# A helical minibinder on a DUF3299 surface

The binder covers a patch of a DUF3299 domain-containing protein made largely of loops, with a few strand residues among them. Much of this surface is hydrophobic, including a pair of neighboring phenylalanines, while polar side chains and backbone groups offer hydrogen bonds.

The target sequence: MKKLMLLILILSNVFLKAQTHNPNDQLRSMNWDIIGSVKFELTEKNALFPIFTETIRRFENKNFDLRGYLIPIKSGQKQQKFLLATLPVNQCFFCGQNGVPVMIMIEMENAIPFTEKPIHVSGLLILEHKDASYAPPISIRHAKIIV

The starting binder, 73 residues long: SDNPMYRAFVLAPKSAIQAKRGNLKKILEVLKELGGLSDEEVEKAKKLYKTPESLYEFAEKEAEKIFQDHFSQ

The two are predicted to dock like this:
């Protein structure tokens, strides 16, 4: 009886903190929900224009942190400018979804070694009001690893 | 700057939206601009993939190939 109730309490706390999407290895957090609030309009010229609402605009040019998977732009061990995503490499980013993948650009203050494990970064949130076809419209600049 | 990984992430959803609209020509444009297909490769794809669904499936495979080529280096 006591062990079952303790297990329920532990599971309740974990479940509340893990109220995130599935599938599989997808990372979830309130800050990823804020990033994911951005909508996109595909224009007649095939431009992918971001629509920023107050949900994310209130954090523009402020410190912002995310825990995510490092997606390299350049091959090699030194990673200073890269993408951050909620899914690891080779996951199904394209399966049956109608939206642009949730990912952003990270520009580190100092280069870090490549890792397949999630990293937690903090820096200045920048919103770019332009066609997002070639680069994410959201970046964290002057980024540092935090614990 | 050049970001082939991000272009691969955008290639599939842009192609999916255009496939729902029935716009085969726009999917071919996305394949050229984001997928890096030559004019010759675009013409070949045009001949092979005549439905929105088939051309989108091709675009999704091209995006996956860009991923795999990047992480094979």

In the starting design, the binder's first helix runs from the target's Ile71, past Met103 and the Ala132–Pro136 loop, to Leu42 and Asn46. Its fourth helix covers the target's Phe93 and Phe94 and reaches Pro72 and Val89.

Every structure and outcome here is computed by a structure prediction model, and none is measured in an assay. Each mutant carries one binder mutation and is compared with the reference, the best design up to that point.

## The first and fourth helices

With p.Ala16Arg, the binder ranks better than the starting design and becomes the reference. Ala16, in the first helix, has no lasting contact with the target, and the arginine only grazes the target's Asn98 and Gly99. Elsewhere, binder Lys26 meets target Asn46 and binder Phe67 meets target Val89, while binder Phe9 leaves target Leu83. The benefit may come from this resettling, since the arginine's own contacts explain little.

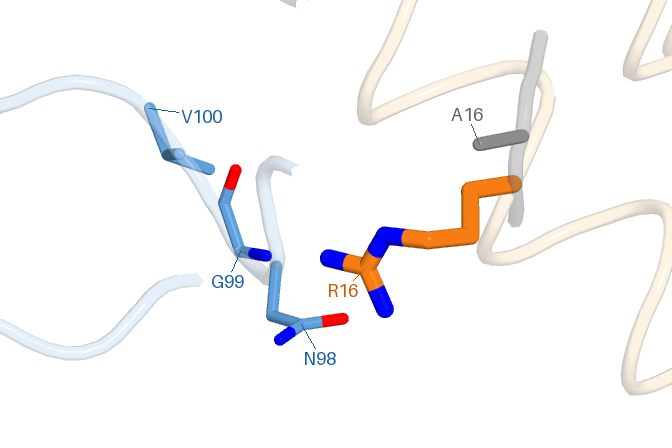
The p.Ala16Arg site, with the old side chain in gray, the new one in orange, and target Asn98, Gly99 and Val100 in blue. Each close-up shows one of several predicted models, with close polar atoms joined by dashes; the text goes by what most predictions agree on, which may be fewer bonds.

The mutation p.Glu64Asn leaves predicted affinity about where it was and is not kept. In the fourth helix, Glu64 rests against the target's Phe94, whereas the shorter asparagine finds no consistent partner. That contact appears dispensable.

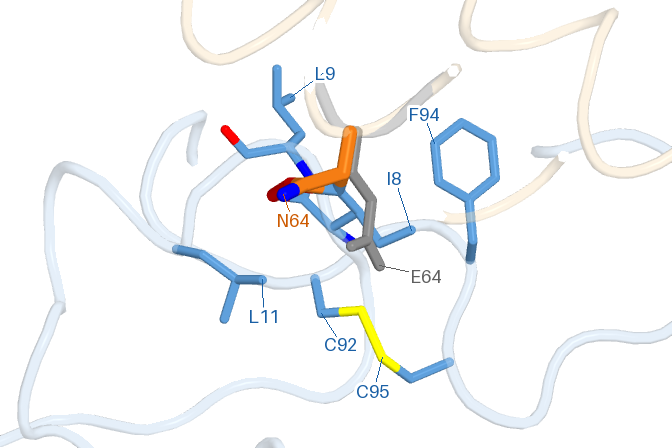
A close-up of p.Glu64Asn with target residues including Cys92, Phe94 and Cys95.

The p.Lys14Arg mutant is predicted to bind far worse. From the first helix, Lys14 lies against the target's Leu42 and Asn46 and hydrogen-bonds to the Asn46 backbone and to Ser133. With arginine, the model cannot place the binder reliably, so there are no new contacts to inspect. The charge is unchanged, which suggests that the longer side chain and its broad guanidinium tip fit poorly.

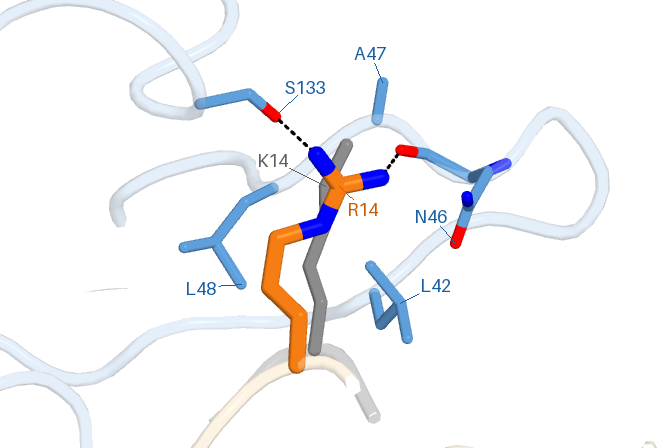
The p.Lys14Arg site among target Leu42, Asn46, Leu48 and Ser133.

Predicted affinity falls sharply with p.Ala8Tyr. Ala8, also in the first helix, just brushes the target's Phe94, and the tyrosine mutant yields no trustworthy arrangement of the complex. One plausible reading is that the helix passes too close to the target here to admit an aromatic ring.

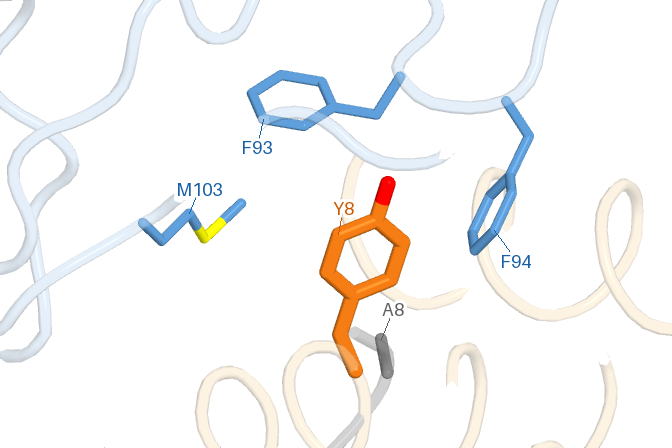
The p.Ala8Tyr mutation beside target Phe93, Phe94 and Met103.

## Around the target's Leu42 and Asn46

In the second helix, p.Lys26Arg scores far below the reference. Lys26 hydrogen-bonds to the backbone of target Glu44 and sits against target Asn46, which it also bonds through its own backbone. The mutant's position on the target is too uncertain for contacts to explain the drop. Keeping the positive charge is evidently not enough, and arginine's bulk may be the difficulty.

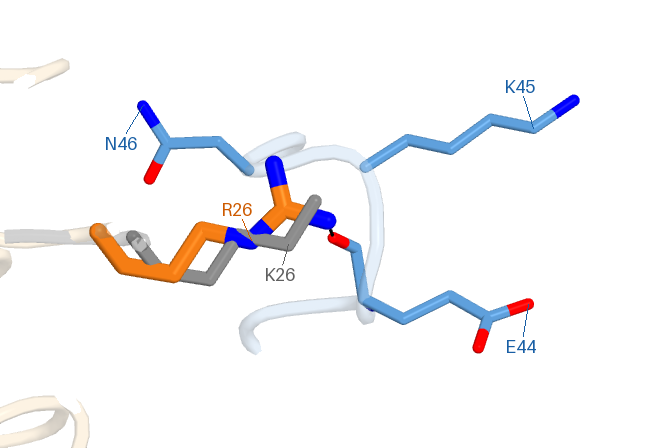
A view of p.Lys26Arg with target Glu44, Lys45 and Asn46.

The p.Gln18Ala mutant ranks about level with the reference, which stays in place. Gln18, in the first helix, touches the target's Leu42 and hydrogen-bonds to its Asn46, while alanine hardly reaches Leu42. The whole binder shifts: its Met5 gains target Ile73 and Leu83, and its Ala8 settles on target Phe94. Meanwhile, binder Asn3 and Leu34 leave target Ile73 and Tyr134, respectively, and binder Lys26 loses its backbone bond to target Asn46. The gains and losses may roughly cancel.

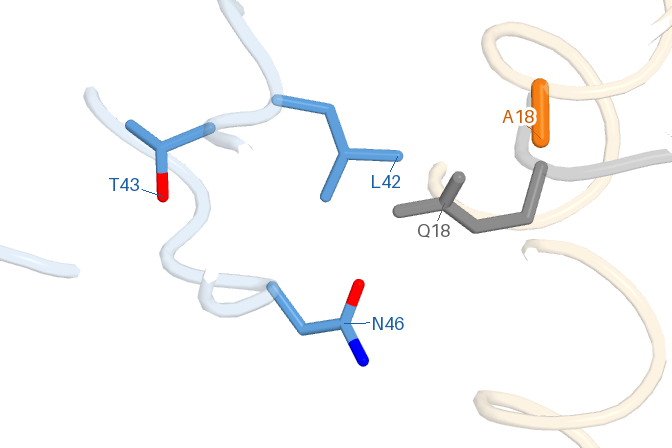
The p.Gln18Ala site next to target Leu42, Thr43 and Asn46.

## Along the fourth helix and back to the first

With p.Glu64Trp, the binder is less likely to bind, by the model. The glutamate leans on the target's Phe94, and the tryptophan leans on its Phe93 instead. Asparagine gives up the Phe94 contact at no clear cost, so the large indole ring is the likelier problem. An aromatic patch does not necessarily have room for another aromatic group.

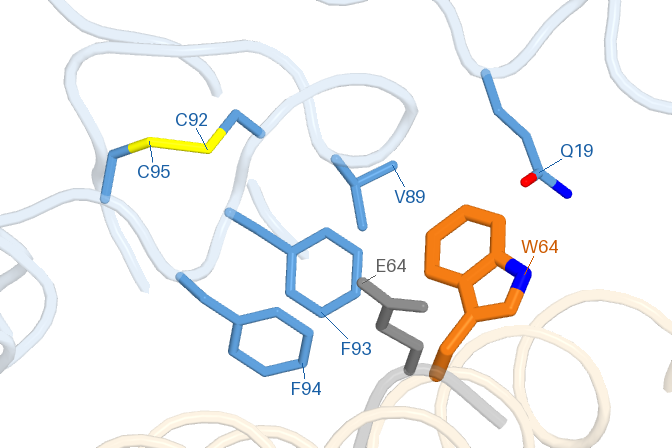
The p.Glu64Trp mutation with target residues including Val89, Cys92, Phe93 and Phe94.

Predicted binding is essentially unchanged by p.His70Tyr, and the histidine stays. Near the end of the fourth helix, either side chain hydrogen-bonds to the backbone of target Pro72. Tyrosine also lays its ring against that proline, with no evident benefit. A ring bearing a hydrogen-bond donor seems sufficient.

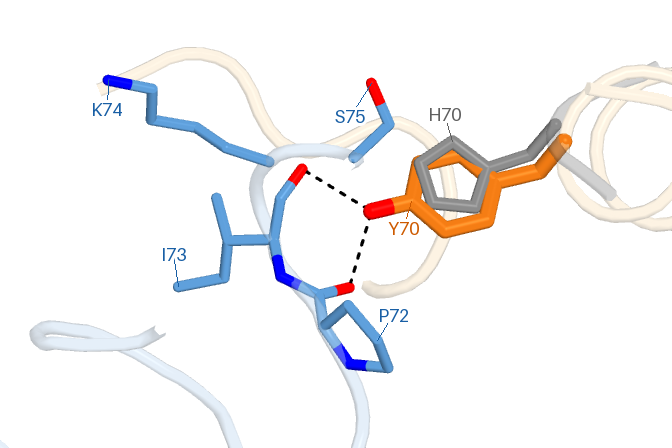
The p.His70Tyr site with target Pro72, Ile73, Lys74 and Ser75, with the old binder overlaid on the new pose.

The p.Lys14Ile mutant ranks worse than the reference. Isoleucine keeps the contact with target Leu42 and adds target Leu48, but loses the lysine's packing on target Asn46 and its hydrogen bonds to the Asn46 backbone and Ser133. A branched hydrocarbon suits the leucines, yet probably serves the polar side of this site poorly.

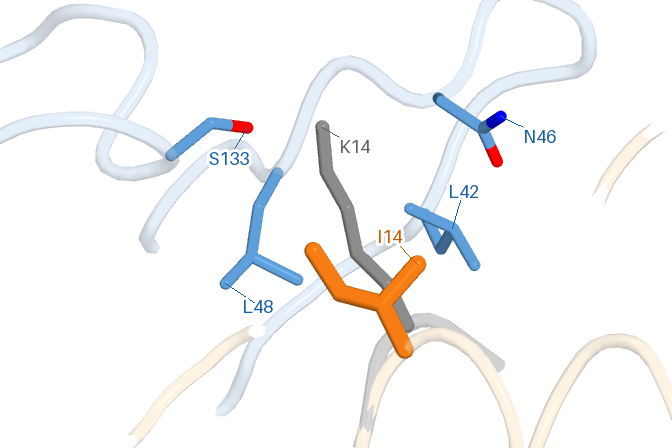
A close-up of p.Lys14Ile with target Leu42, Asn46, Leu48 and Ser133.

## The early turns of the first helix

Predicted affinity rises sharply with p.Met5Pro, and this mutant becomes the reference, carrying Arg16 with it. Met5 contacts the target's Ile71, while proline fits against both Ile71 and Leu83, which are hydrophobic strand residues. Binder His70 also gains packing and a hydrogen bond at target Ile73, the latter to its backbone, and binder Tyr6 leaves target Ser133. Proline disrupts the middle of a helix but is often comfortable at its beginning. Here its compact ring may steady the first turn while matching the surface beneath.

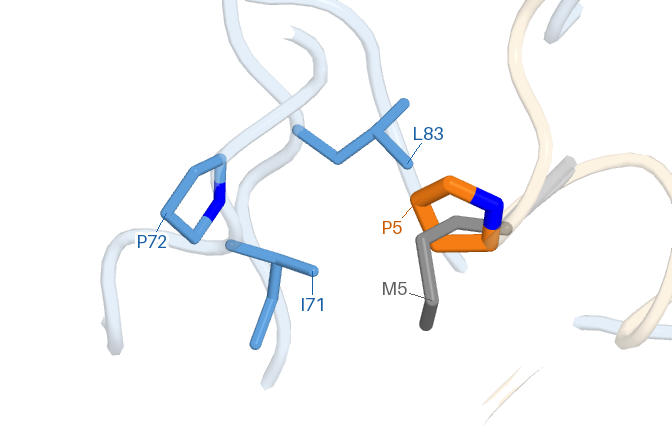
The p.Met5Pro site with target Ile71, Pro72 and Leu83.

The p.Val10Glu mutant is far less likely to bind, by the model. Val10 sits against the target's Ser133. Glutamate keeps that contact and reaches target Tyr134, hydrogen-bonding to its backbone. Binder Phe9, Lys14 and Arg21 gain packing too, but binder Pro5 comes off target Ile71 and Leu83, and binder Lys26 loses its backbone bond to target Asn46. A longer, charged side chain may be costly to bury here and may push the helix out of its seat.

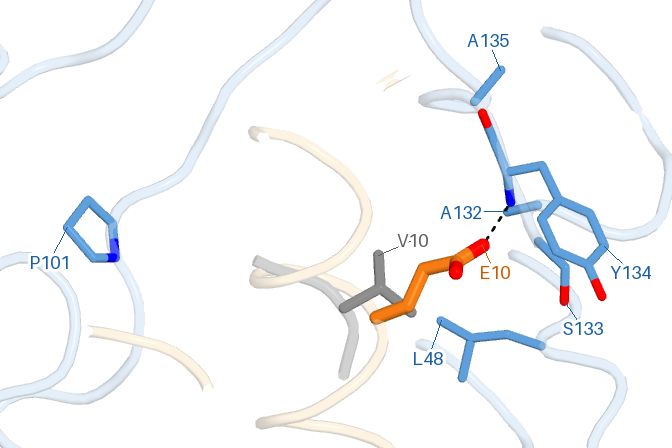
A view of p.Val10Glu with target residues including Ala132, Ser133, Tyr134 and Ala135.

## Beside the target's Phe94 and Met103

With p.Glu60Arg, the design scores about the same, and the mutation is not carried forward. In this reference, Glu60 of the fourth helix has no stable target contact. Arginine only skims the target's Phe94, which binder Phe67 now also contacts. Reversing the charge does so little that charge seems unimportant at this position.

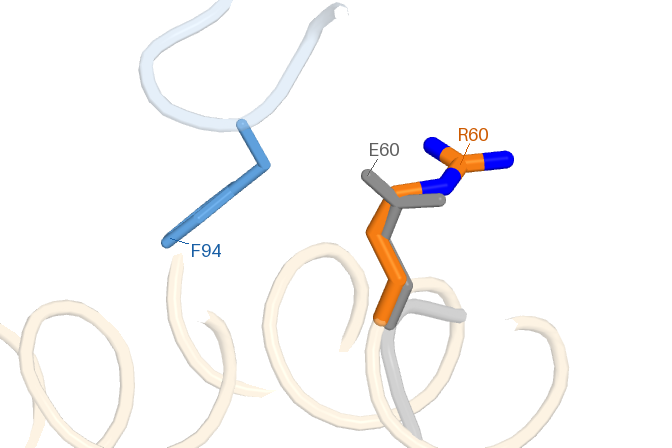
The p.Glu60Arg mutation next to target Phe94.

Made on the reference containing Pro5, p.Glu64Asn again ranks neither better nor worse and is set aside. The glutamate's packing on target Phe94 gives way to glancing contact with target Cys92 and Phe94. The same outcome in both backgrounds suggests that position 64 does not need a negative charge.

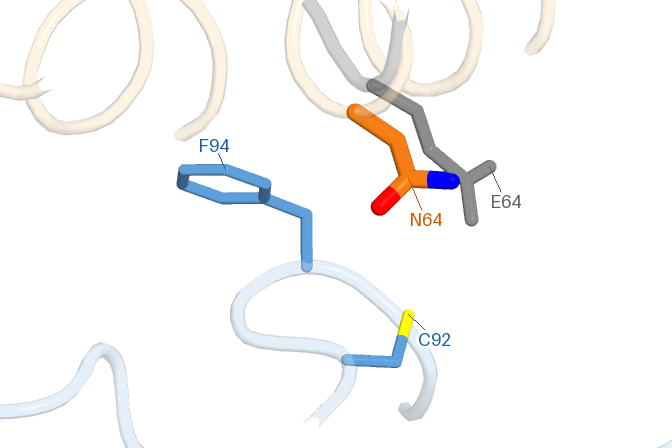
The p.Glu64Asn site with target Cys92 and Phe94.

The p.Phe9Ile mutant is predicted to bind about as well as the reference, which keeps its phenylalanine. Both side chains reach from the first helix to the target's Pro101 and Met103, although binder Pro5 loses target Ile71 in the mutant. Hydrophobic character appears to matter more here than an aromatic ring.

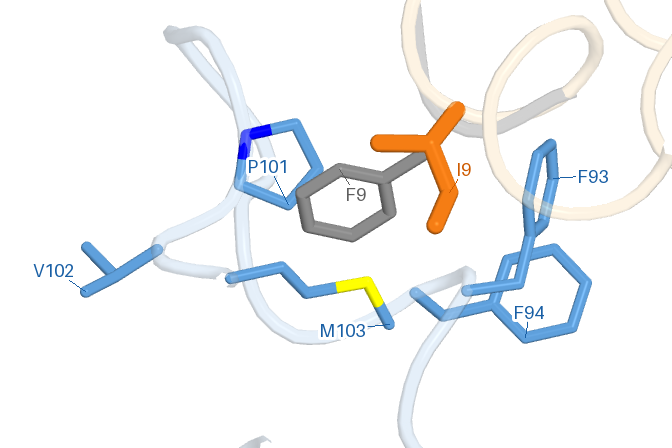
A close-up of p.Phe9Ile with target Phe93, Phe94, Pro101, Val102 and Met103.

## From the target's strands to its loops

Predicted affinity holds roughly steady with p.Lys26Asn, so the reference is unchanged. Asparagine loses the lysine's hydrogen bond to the backbone of target Glu44, but still rests on target Asn46 and bonds to it through its own backbone. Binder Phe9 also picks up target Phe94. Position 26 seems to need neither the charge nor the Glu44 bond, consistent with arginine's problem being size or shape.

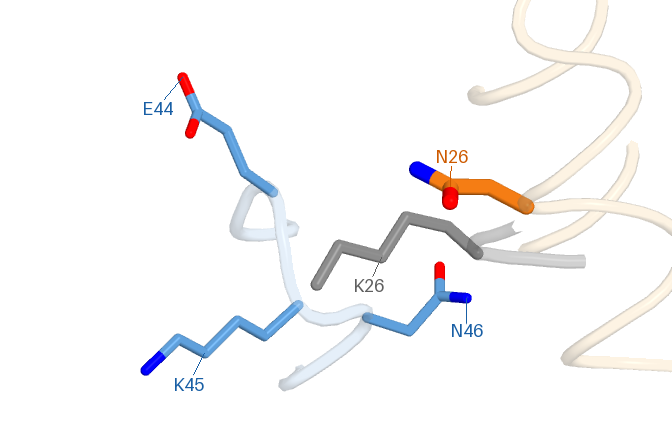
The p.Lys26Asn site beside target Glu44, Lys45 and Asn46.

The p.Pro13Leu mutant scores above the reference and replaces it, retaining Pro5 and Arg16. Pro13 contacts the target's Gly99, whereas leucine reaches its hydrophobic strand residues Phe40 and Leu48. Binder Phe9 joins it on Phe40, and binder Ala12 meets target Val100. Target Asn46 changes partners, gaining a hydrogen bond from binder Lys14 while losing its bond to Gln18 and its contacts with Lys26. Better hydrophobic packing is a likely cause, and removing a mid-helix proline may help as well.

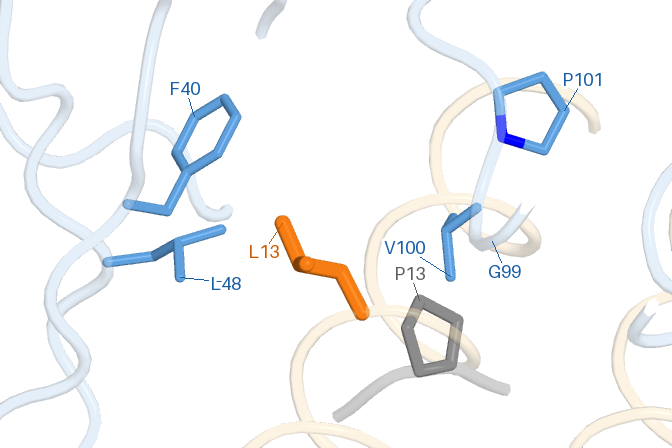
The p.Pro13Leu mutation among target Phe40, Leu48, Gly99, Val100 and Pro101.

With p.Val10His, the binder ranks far worse. Like valine, histidine lies against target Ser133, and it adds a hydrogen bond to that residue's backbone. Binder Glu60 and Glu64 gain target Cys95 and Phe93, respectively, but binder Phe9 loses target Phe40 and Pro101, and binder Lys14 loses its bond to the side chain of target Asn46. As with glutamate, a larger polar residue seems to gain a local hydrogen bond at the expense of the helix's overall fit.

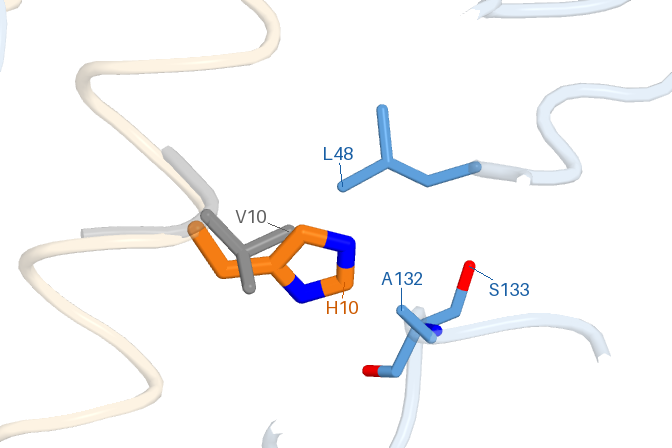
A view of p.Val10His with target Leu48, Ala132 and Ser133.

The p.Lys14His mutant is about as likely to bind as the reference, by the model, and lysine is retained. Histidine stays against the target's Leu42 and Asn46, but gives up Leu48 and the hydrogen bonds to Asn46 and Ser133. Binder Arg21 also stops packing on target Leu42, and binder Glu33 loses its bond to target Asn46. The lysine's hydrogen bonds therefore look optional, at least in this background. Contact with Asn46, which histidine keeps and isoleucine loses, may matter more.

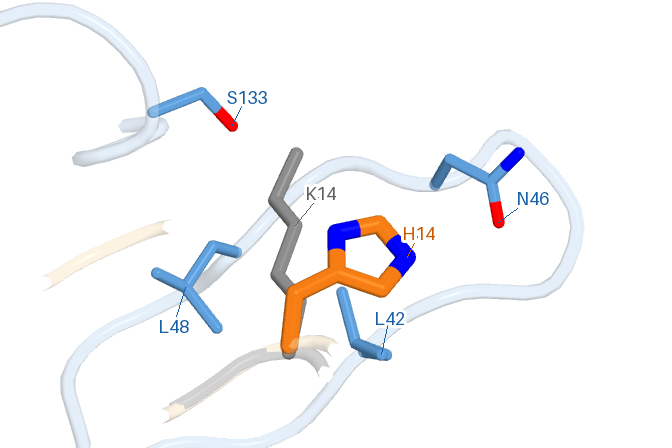
The p.Lys14His site with target Leu42, Asn46, Leu48 and Ser133.

The mutation p.Glu60Gln makes no clear difference to the ranking and is not adopted. Glu60 rests on target Phe94 in this reference, while glutamine instead hydrogen-bonds to the backbones of target Phe94 and Gly96. Such bonds may merely replace ones otherwise made with water.

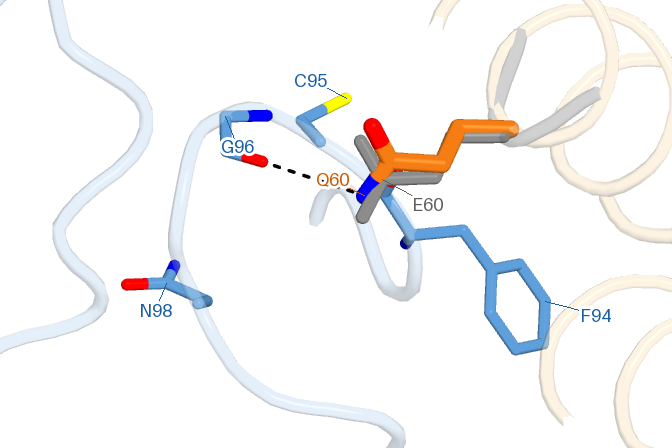
A close-up of p.Glu60Gln with target Phe94, Cys95, Gly96 and Asn98.

## The interface as a whole

The best design of the series is p.Met5Pro/p.Pro13Leu/p.Ala16Arg. It is predicted to bind far better than the start, and its interface is modelled with confidence.

Its sequence: SDNPPYRAFVLALKSRIQAKRGNLKKILEVLKELGGLSDEEVEKAKKLYKTPESLYEFAEKEAEKIFQDHFSQ

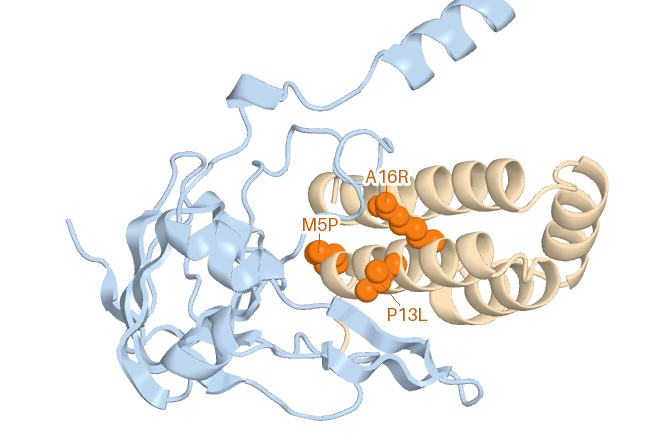
The final complex, with the target in pale blue, the binder in pale orange, and side chains that differ from the start as orange spheres.

The predictions favor a first helix with a closely fitted hydrophobic face. That means proline at position 5 against target Ile71 and Leu83, phenylalanine or isoleucine at 9 against target Pro101 and Met103, and leucine at 13 against target Phe40 and Leu48. Position 14 does best with a polar side chain that can lie against target Leu42 and Asn46, as lysine and histidine do. Arginine is favored over alanine at 16, though its contacts do not show why.

Binder Tyr6 covers the target's Ala132–Pro136 loop, while binder Phe67 and Phe71 together cover target Ile71, Pro72, Val89, Phe93 and Phe94. These aromatic residues look central in the modelled complex, but no mutant tests them. There is some freedom elsewhere in the binder, which tolerates alanine at 18, asparagine at 26 or 64, arginine or glutamine at 60, and tyrosine at 70.

The predictions disfavor arginine at 14 or 26, isoleucine at 14, and tryptophan at 64. They also strongly prefer the small Ala8 to tyrosine and the compact, nonpolar Val10 to glutamate or histidine, even though both replacements at 10 add a hydrogen bond to the target.